Mutating a minibinder against coronafacic acid synthetase

The starting design is a 64-residue minibinder whose three helices and C-terminal tail lie against a largely hydrophobic surface of coronafacic acid synthetase from Actinomycetes.

Target: MPEPIATGVRAPDAPRPAGAQVRYADPAAWLVCDLVGRVLRDWPGDREPVGVLGVSEYATGDTLRRVAAEVVKHAVSPLRFVAASPGTLVGLSCLQFGLHGPSLLLTMPPSDGLPVARVLAGRWLTGAAPAVLLVTHEVDRSGTHRGTCELLEAA

Starting binder: MEKEILEFAEEYRKKARKAYEKDADETLLEKAGDSAVERLLAAGGTEEDLRKLAELASVFYPRR

Structure prediction before any mutation:
């Protein structure tokens, strides 16, 4: 079977997906959840030990910007602050899909970080996780989020 | 302010980790976030300090 890969885009104001376990998340986190869900939908393996390794310099920048504006207005939403933490970019997928393997976000442009991430994923595959979701994310000039998710399995 | 931000982030991470262990209980997460933000602002934190706090406050889904 070919190695499953998903790619996609998301507008920053797209609606919260159906079945979401949290009220607020960054658009990047929702995009990653969509991609992970598509890769895992027909995957027959055990999700529990799956690791997630993400690469994004921008990360949760949209939500951080919103929280910063709320500071100026003295109206900071605590849950929006929670969603602004960069780790939620991959952590939301771990929650949504029951992934308890190792997880990490490299706050780097995918062009720089993806080679590093592939090496690290290879190391995880030798023992820490039987499969790794390798995720990239970036935002274009128009504010559209773009990402990829690739499932890597131990040989 | 740097020392204070590290302290606030560690306290947040402890609370947030417990909330995530309870299926990301939003009431517990809201309390954790509110506490972190209130402490930062009471200490005179700026937008830049809030960015640092959010980065240091990252919590991944708990491993078993």
């Amino acid at each position: 079977m070919p190695e499953p890969i998903a790619t996609g885009v998301r507008a920053p104001d797209a609606p919260r997906p159906a079945g979401a376990q949290v009220r607020y998340a960054d658009p990047a986190a929702w995009l990653v959840c969509d991609l992970v869900g598509r890769v895992l939908r027909d995957w027959p393996g055990d999700r529990e030990p799956v690791g997630v390794l993400g690469v994004s310099e921008y990360a949760t920048g949209d939500t951080l910007r919103r929280v910063a504006a709320e500071v100026v207005k003295h109206a900071v939403s605590p849950l929006r602050f929670v969603a602004a933490s960069p780790g939620t970019l991959v952590g939301l997928s771990c929650l949504q899909f029951g992934l308890h393997g190792p997880s990490l976000l490299l706050t780097m442009p995918p062009s720089d970080g993806l080679p590093v991430a592939r090496v690290l994923a290879g190391r995880w595959l030798t023992g820490a996780a039987p499969a790794v979701l390798l995720v990239t994310h970036e935002v274009d000039r128009s504010g559209t989020h773009r990402g990829t998710c690739e499932l890597l399995e131990a040989a | 302010m740097e020392k204070e931000i590290l302290e606030f982030a560690e306290e947040y991470r402890k609370k947030a980790r417990k909330a995530y262990e309870k299926d990301a209980d939003e009431t517990l997460l809201e309390k954790a976030g509110d506490s972190a933000v209130e402490r930062l602002l009471a200490a005179g934190g700026t937008e830049e300090d809030l960015r640092k706090l959010a980065e240091l406050a990252s919590v991944f889904y708990p491993r078993r």

Binder Y12, V37, L50 and L53 surround target F81. In the tail, F60 lies against the target strand S103 to L105, and Y61 rests on target C94, L95 and H100. All structures and binding outcomes here are computed predictions, not measurements. Each variant is compared with the parent sequence, the best design so far, and mutations always refer to the binder.

Problem. Characterise the effect of D23L+D34P+R63E on binding.

Solution. Very unfavourable: predicted binding suffers greatly. In the parent sequence, D23 grazes target L95, D34 meets target P78 and R63 meets target P102. The variant has no reliable pose. Proline may disrupt helix 2, but its effect is not isolated.

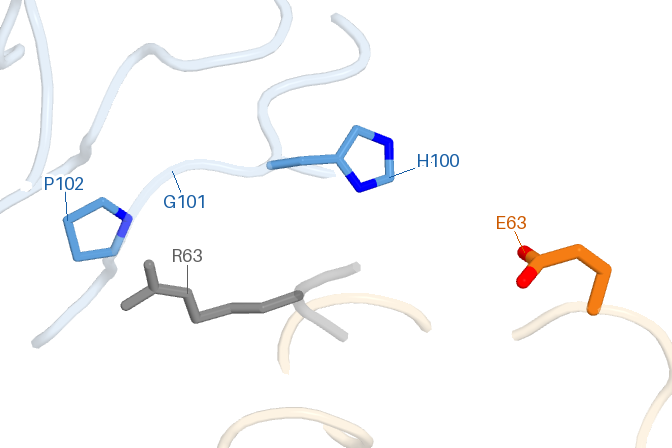
R63E overlaid on the parent pose, with the old side chain gray, the new one orange and target H100, G101 and P102 blue. These views use one predicted model apiece and draw its polar contacts as dashes; the text follows the consensus of the predictions, so the two can differ.

Problem. Does A57I undermine what the parent sequence does well?

Solution. Yes, predicted binding falls sharply. A57 in helix 3 lightly touches target F81 and S85. With isoleucine no convincing pose emerges, suggesting too little room for a branched side chain.

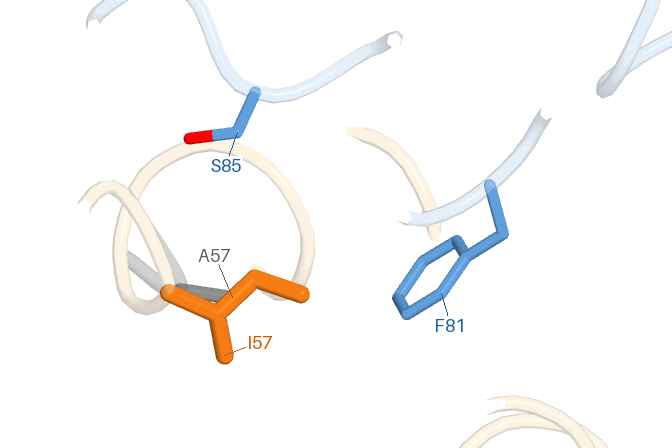
A57I beside target F81 and S85.

Problem. Is binding impaired by E26W+E30Y+E55W+F60Y?

Solution. Yes, it is predicted to be impaired. In helix 2, W26 trades a salt bridge and hydrogen bond with target R23 for packing on target V22 and L95, while Y30 exchanges target P78 for V82. W55 adds packing around target P86, and Y60 hydrogen-bonds to the backbone of target L105. The lost polar anchor may outweigh these gains.

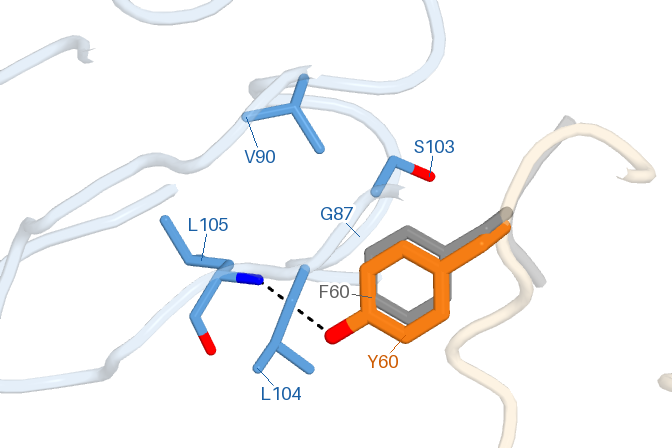
F60Y beside target G87, V90 and S103 to L105.

Problem. How does Y20F+E26Q+A54M+R64L affect the thermodynamic favourability of binding?

Solution. Computed favourability drops steeply, leaving no dependable pose. The mutations remove the charges that pair with target R23 and E48, and add bulk where the backbone of A54 bonds to target S85. Either change could contribute.

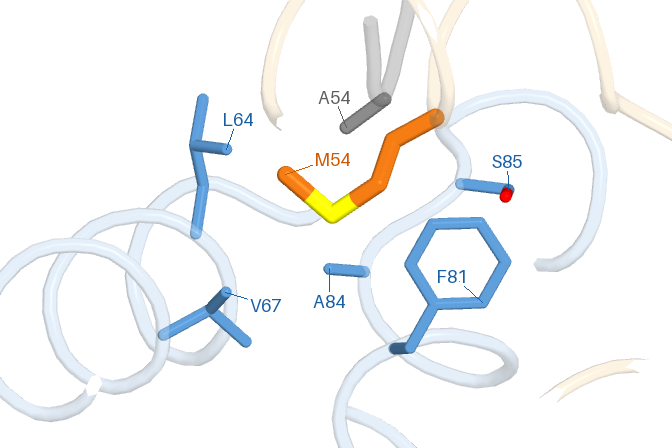
A54M among target L64, V67, F81 and S85.

Problem. What is D34Y+E47M+L50M+R63E likely to do to binding?

Solution. It is expected to diminish it greatly. In the parent sequence, helix 3 sets E47 on target A68 and L50 among target V67, V71 and F81. The variant cannot be placed reliably, so contacts do not identify the cause.

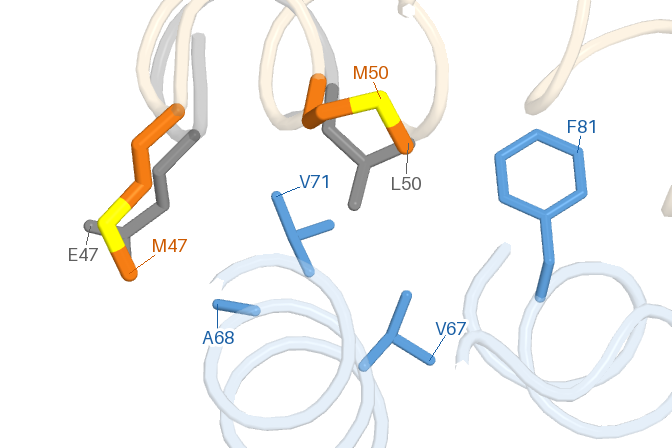
L50M and E47M overlaid on the parent pose, near target V67, A68, V71 and F81.

Problem. Would R51Y make the binder better?

Solution. Probably not; modelled binding looks far worse. R51 in helix 3 lies against target L64, and tyrosine leaves the pose uncertain. A rigid ring may fit poorly where a flexible, charged chain sits.

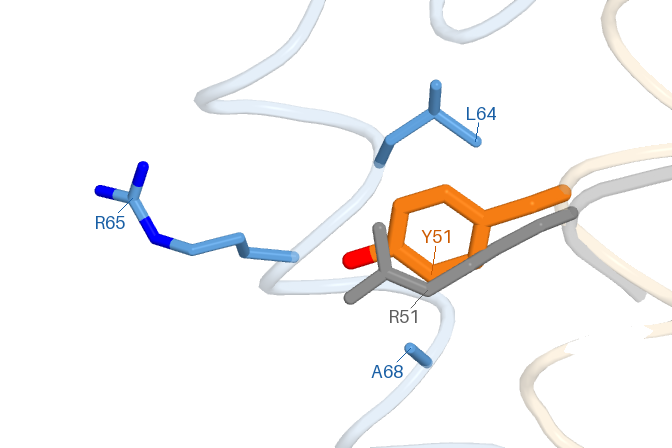
R51Y near target L64, R65 and A68.

Problem. Characterise the effect of E26W+E30L+G33M+E47M on binding.

Solution. Strongly unfavourable: predicted binding suffers and no clear pose remains. The charge pairing with target R23 is removed, and methionine may crowd the space between G33 and target P78, F81 and V82.

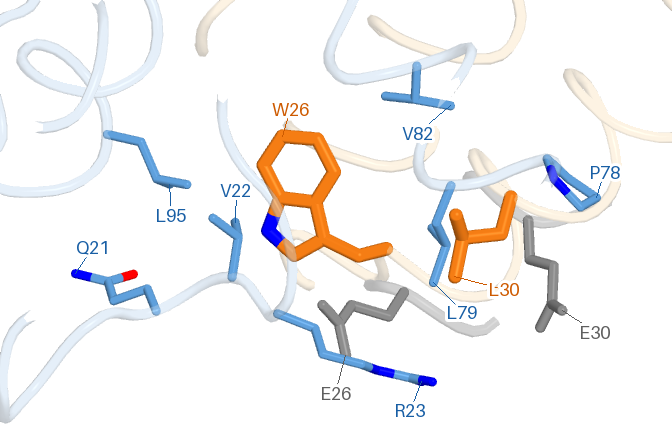
E26W and E30L overlaid on the parent pose, near target R23, P78 and L79.

Problem. Does E26F undermine the parent sequence's hold on the target?

Solution. Yes, severely, according to the prediction. Phenylalanine cannot reproduce glutamate's polar bonds to target R23, a plausible cost. That does not fully explain the absence of a credible pose, since one E26W variant retains a pose.

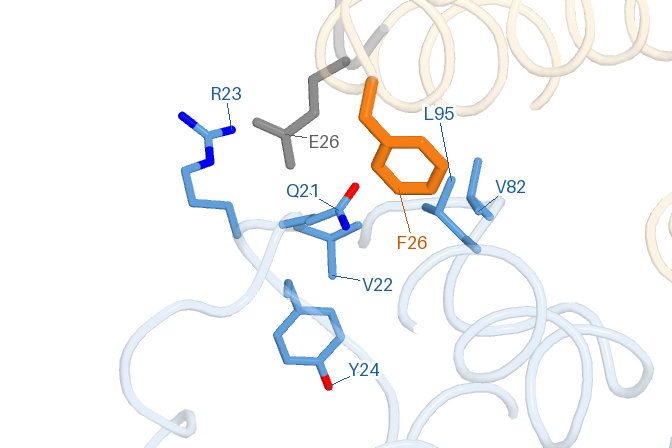
E26F near target V22, R23 and L95.

Problem. Is binding impaired by D34S?

Solution. Not at all; predicted binding is enhanced. Both side chains rest on target P78 from helix 2, so contacts alone do not explain the gain. A small, uncharged residue may be easier to bury beside proline. This variant replaces the starting design as the parent sequence.

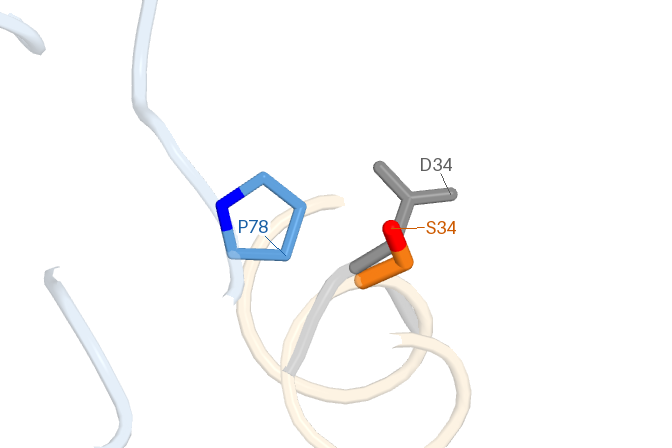
D34S beside target P78.

Problem. How does G33A+E55K+A57S+F60L affect the thermodynamic favourability of binding?

Solution. Computed favourability goes up. Three glancing contacts give way to firmer ones: A33 meets target P78 and F81, K55 reaches target L64, and S57 touches target F81 while its backbone bonds to target S85. Position 60 shifts from target G87 to L104. Snugger packing may help, though no mutation earns individual credit. All four carry forward.

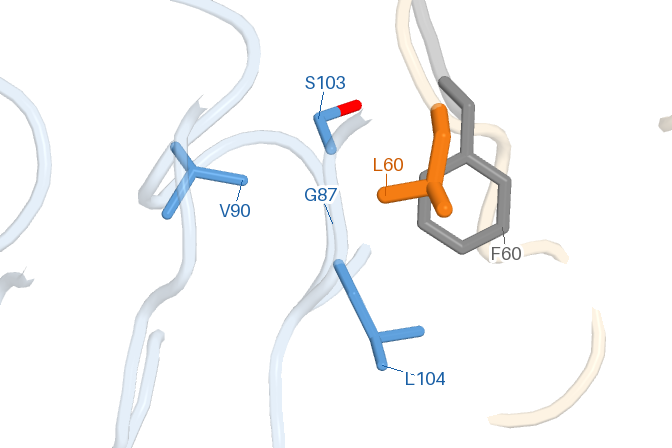
F60L near target G87, V90, S103 and L104.

Problem. What is S58N+L60H+R63P likely to do to binding?

Solution. It is expected to enhance it. N58, like serine, hydrogen-bonds to target S85 and G87, and adds packing on target P86. H60 keeps target L104, reaches target G87 and S103, and bonds to the backbone of target L105. P63 gives up target G101 and P102, but the backbones of binder V59 and Y61 gain bonds to target S85 and S103. The tail seems better fastened, and all three mutations enter the parent sequence.

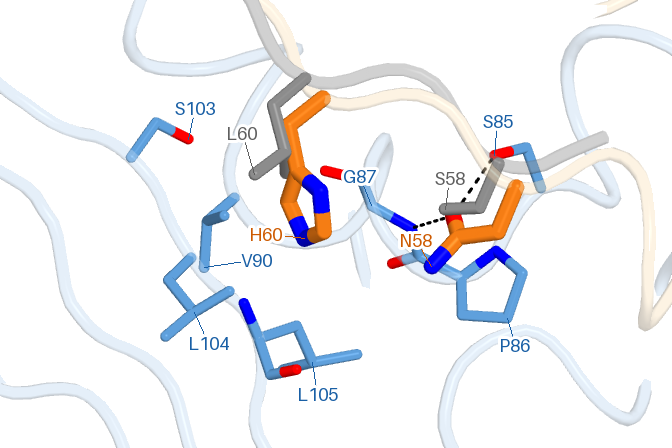
L60H and S58N beside target S85 to G87 and S103 to L105.

Problem. Would Y12R+E30K+A54E+H60L make the binder better?

Solution. Probably not; predicted binding looks much worse, with no trustworthy pose. Y12 and A54 both touch target F81, where charges would probably be costly to bury. Leucine also lacks histidine's means of bonding to target L105.

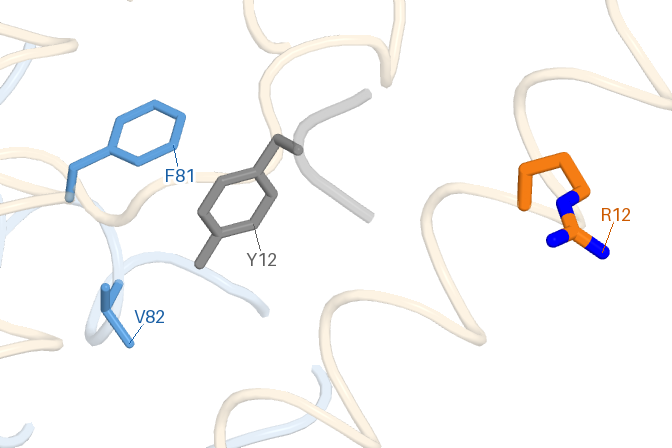
Y12R overlaid on the parent pose, near target F81 and V82.

Problem. Characterise the effect of V37I+E47Q+N58D+Y61P on binding.

Solution. Very unfavourable: modelled binding suffers badly. I37 and D58 preserve their predecessors' contacts, and Q47 adds a hydrogen bond to target A68. However, P61 exchanges target C94, L95 and S103 for G91, and binder H60 loses its bond to target L105. Proline, lacking an aromatic ring and a backbone NH, may loosen the tail.

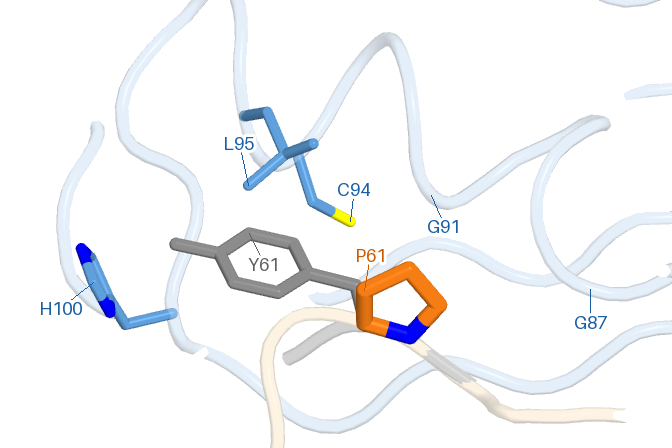
Y61P near target G91, C94 and L95.

Problem. Does L29M+S57L+V59Y undermine the parent sequence's strengths?

Solution. Yes, predicted binding is far weaker, and the pose is unresolved. The original residues contact target V82, F81 and S85, respectively. S57L echoes A57I, suggesting crowding, though the other mutations may share responsibility.

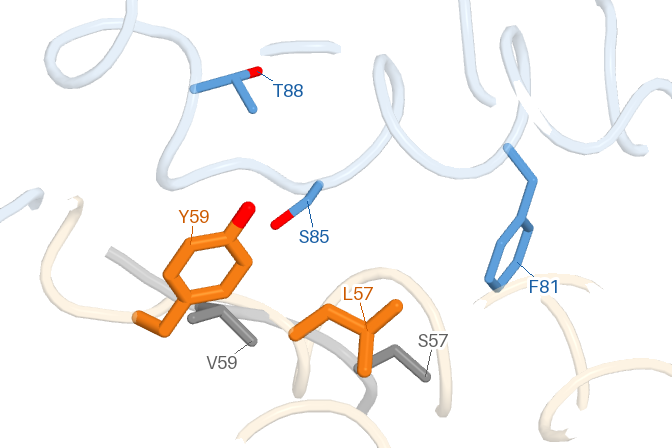
S57L and V59Y near target F81, S85 and T88.

Problem. Is binding impaired by Y12W+K55Y+H60S+P62R?

Solution. Yes, heavily, in the prediction. W12 adds target V82 and Y55 adds target P86, but S60 no longer reaches the target strand and R62 leaves target C94 and H100. Binder A33 and S57 also lose target F81. Extra aromatic packing apparently cannot compensate.

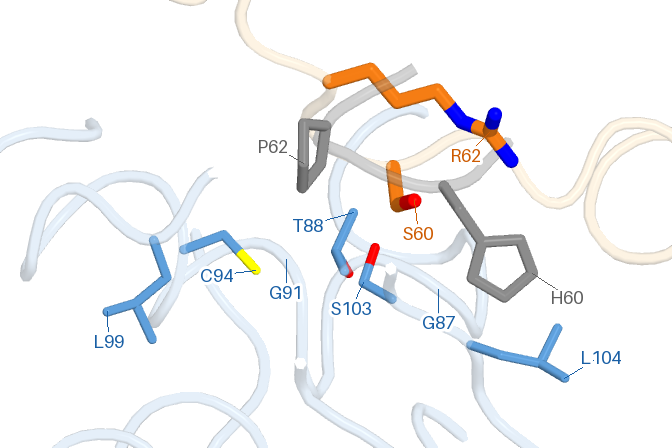
H60S and P62R near target G87, C94, S103 and L104.

Problem. How does A24V+E47M+R51I+L53W affect the thermodynamic favourability of binding?

Solution. Predicted favourability falls a long way, without a settled pose. In the parent sequence, A24 touches target L95, E47 and R51 touch target A68, and L53 touches target F81. Tryptophan may overfill that last site, but the cause is not isolated.

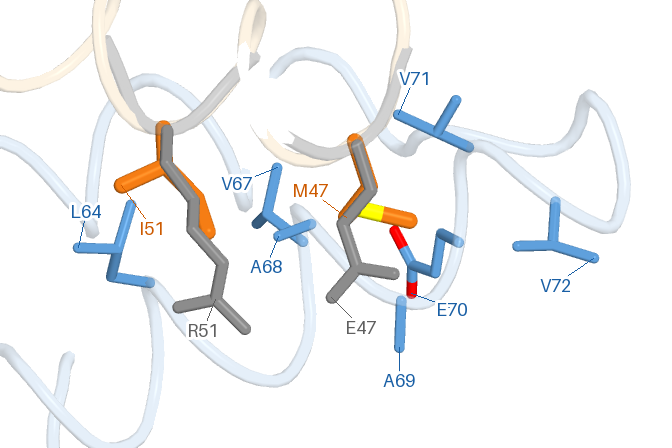
E47M and R51I overlaid on the parent pose, near target L64, A68 and V71.

Problem. What is D23G+L41R+Y61P likely to do to binding?

Solution. It is expected to diminish it sharply. G23 loses a faint contact with target L95, and R41 swaps one with target V71 for a hydrogen bond to target H74. P61 again leaves target C94, L95 and S103 for G91, which suggests that the tyrosine matters.

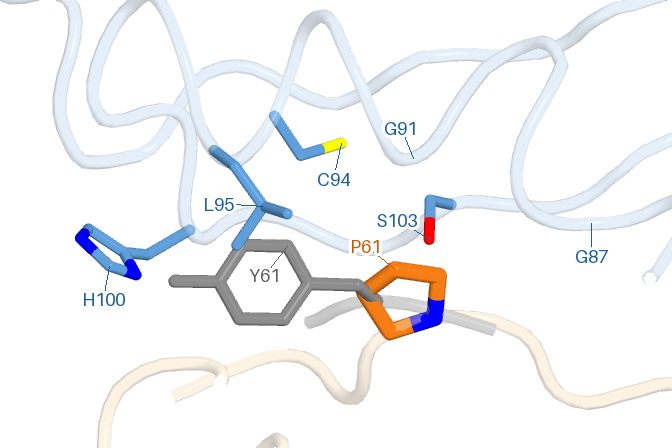
Y61P near target G91, C94, L95 and S103.

The best design carries G33A+D34S+E55K+A57S+S58N+F60H+R63P. It has a confidently modelled interface and is predicted to bind far better than the start.

Final binder: MEKEILEFAEEYRKKARKAYEKDADETLLEKAASSAVERLLAAGGTEEDLRKLAKLSNVHYPPR

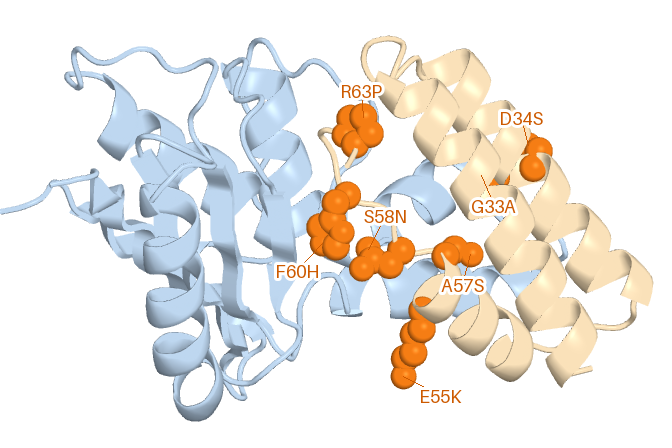
The final complex, with the target pale blue, the binder pale orange and side chains that differ from the start as orange spheres.

The predictions favour a hydrophobic cradle for target F81, formed by binder Y12, V37, L50 and L53 with small residues at 33, 54 and 57. They also favour serine at 34, beside target P78, and glutamate at 26, near target R23. In the tail, they prefer hydrogen-bonding side chains at 58 and 60, facing target S85, G87 and L105, and tyrosine at 61 on target C94 and L95. Single mutations argue against isoleucine at 57, phenylalanine at 26 and tyrosine at 51. Combined mutations warn, less directly, against charges beside target F81 and proline at 34 or 61.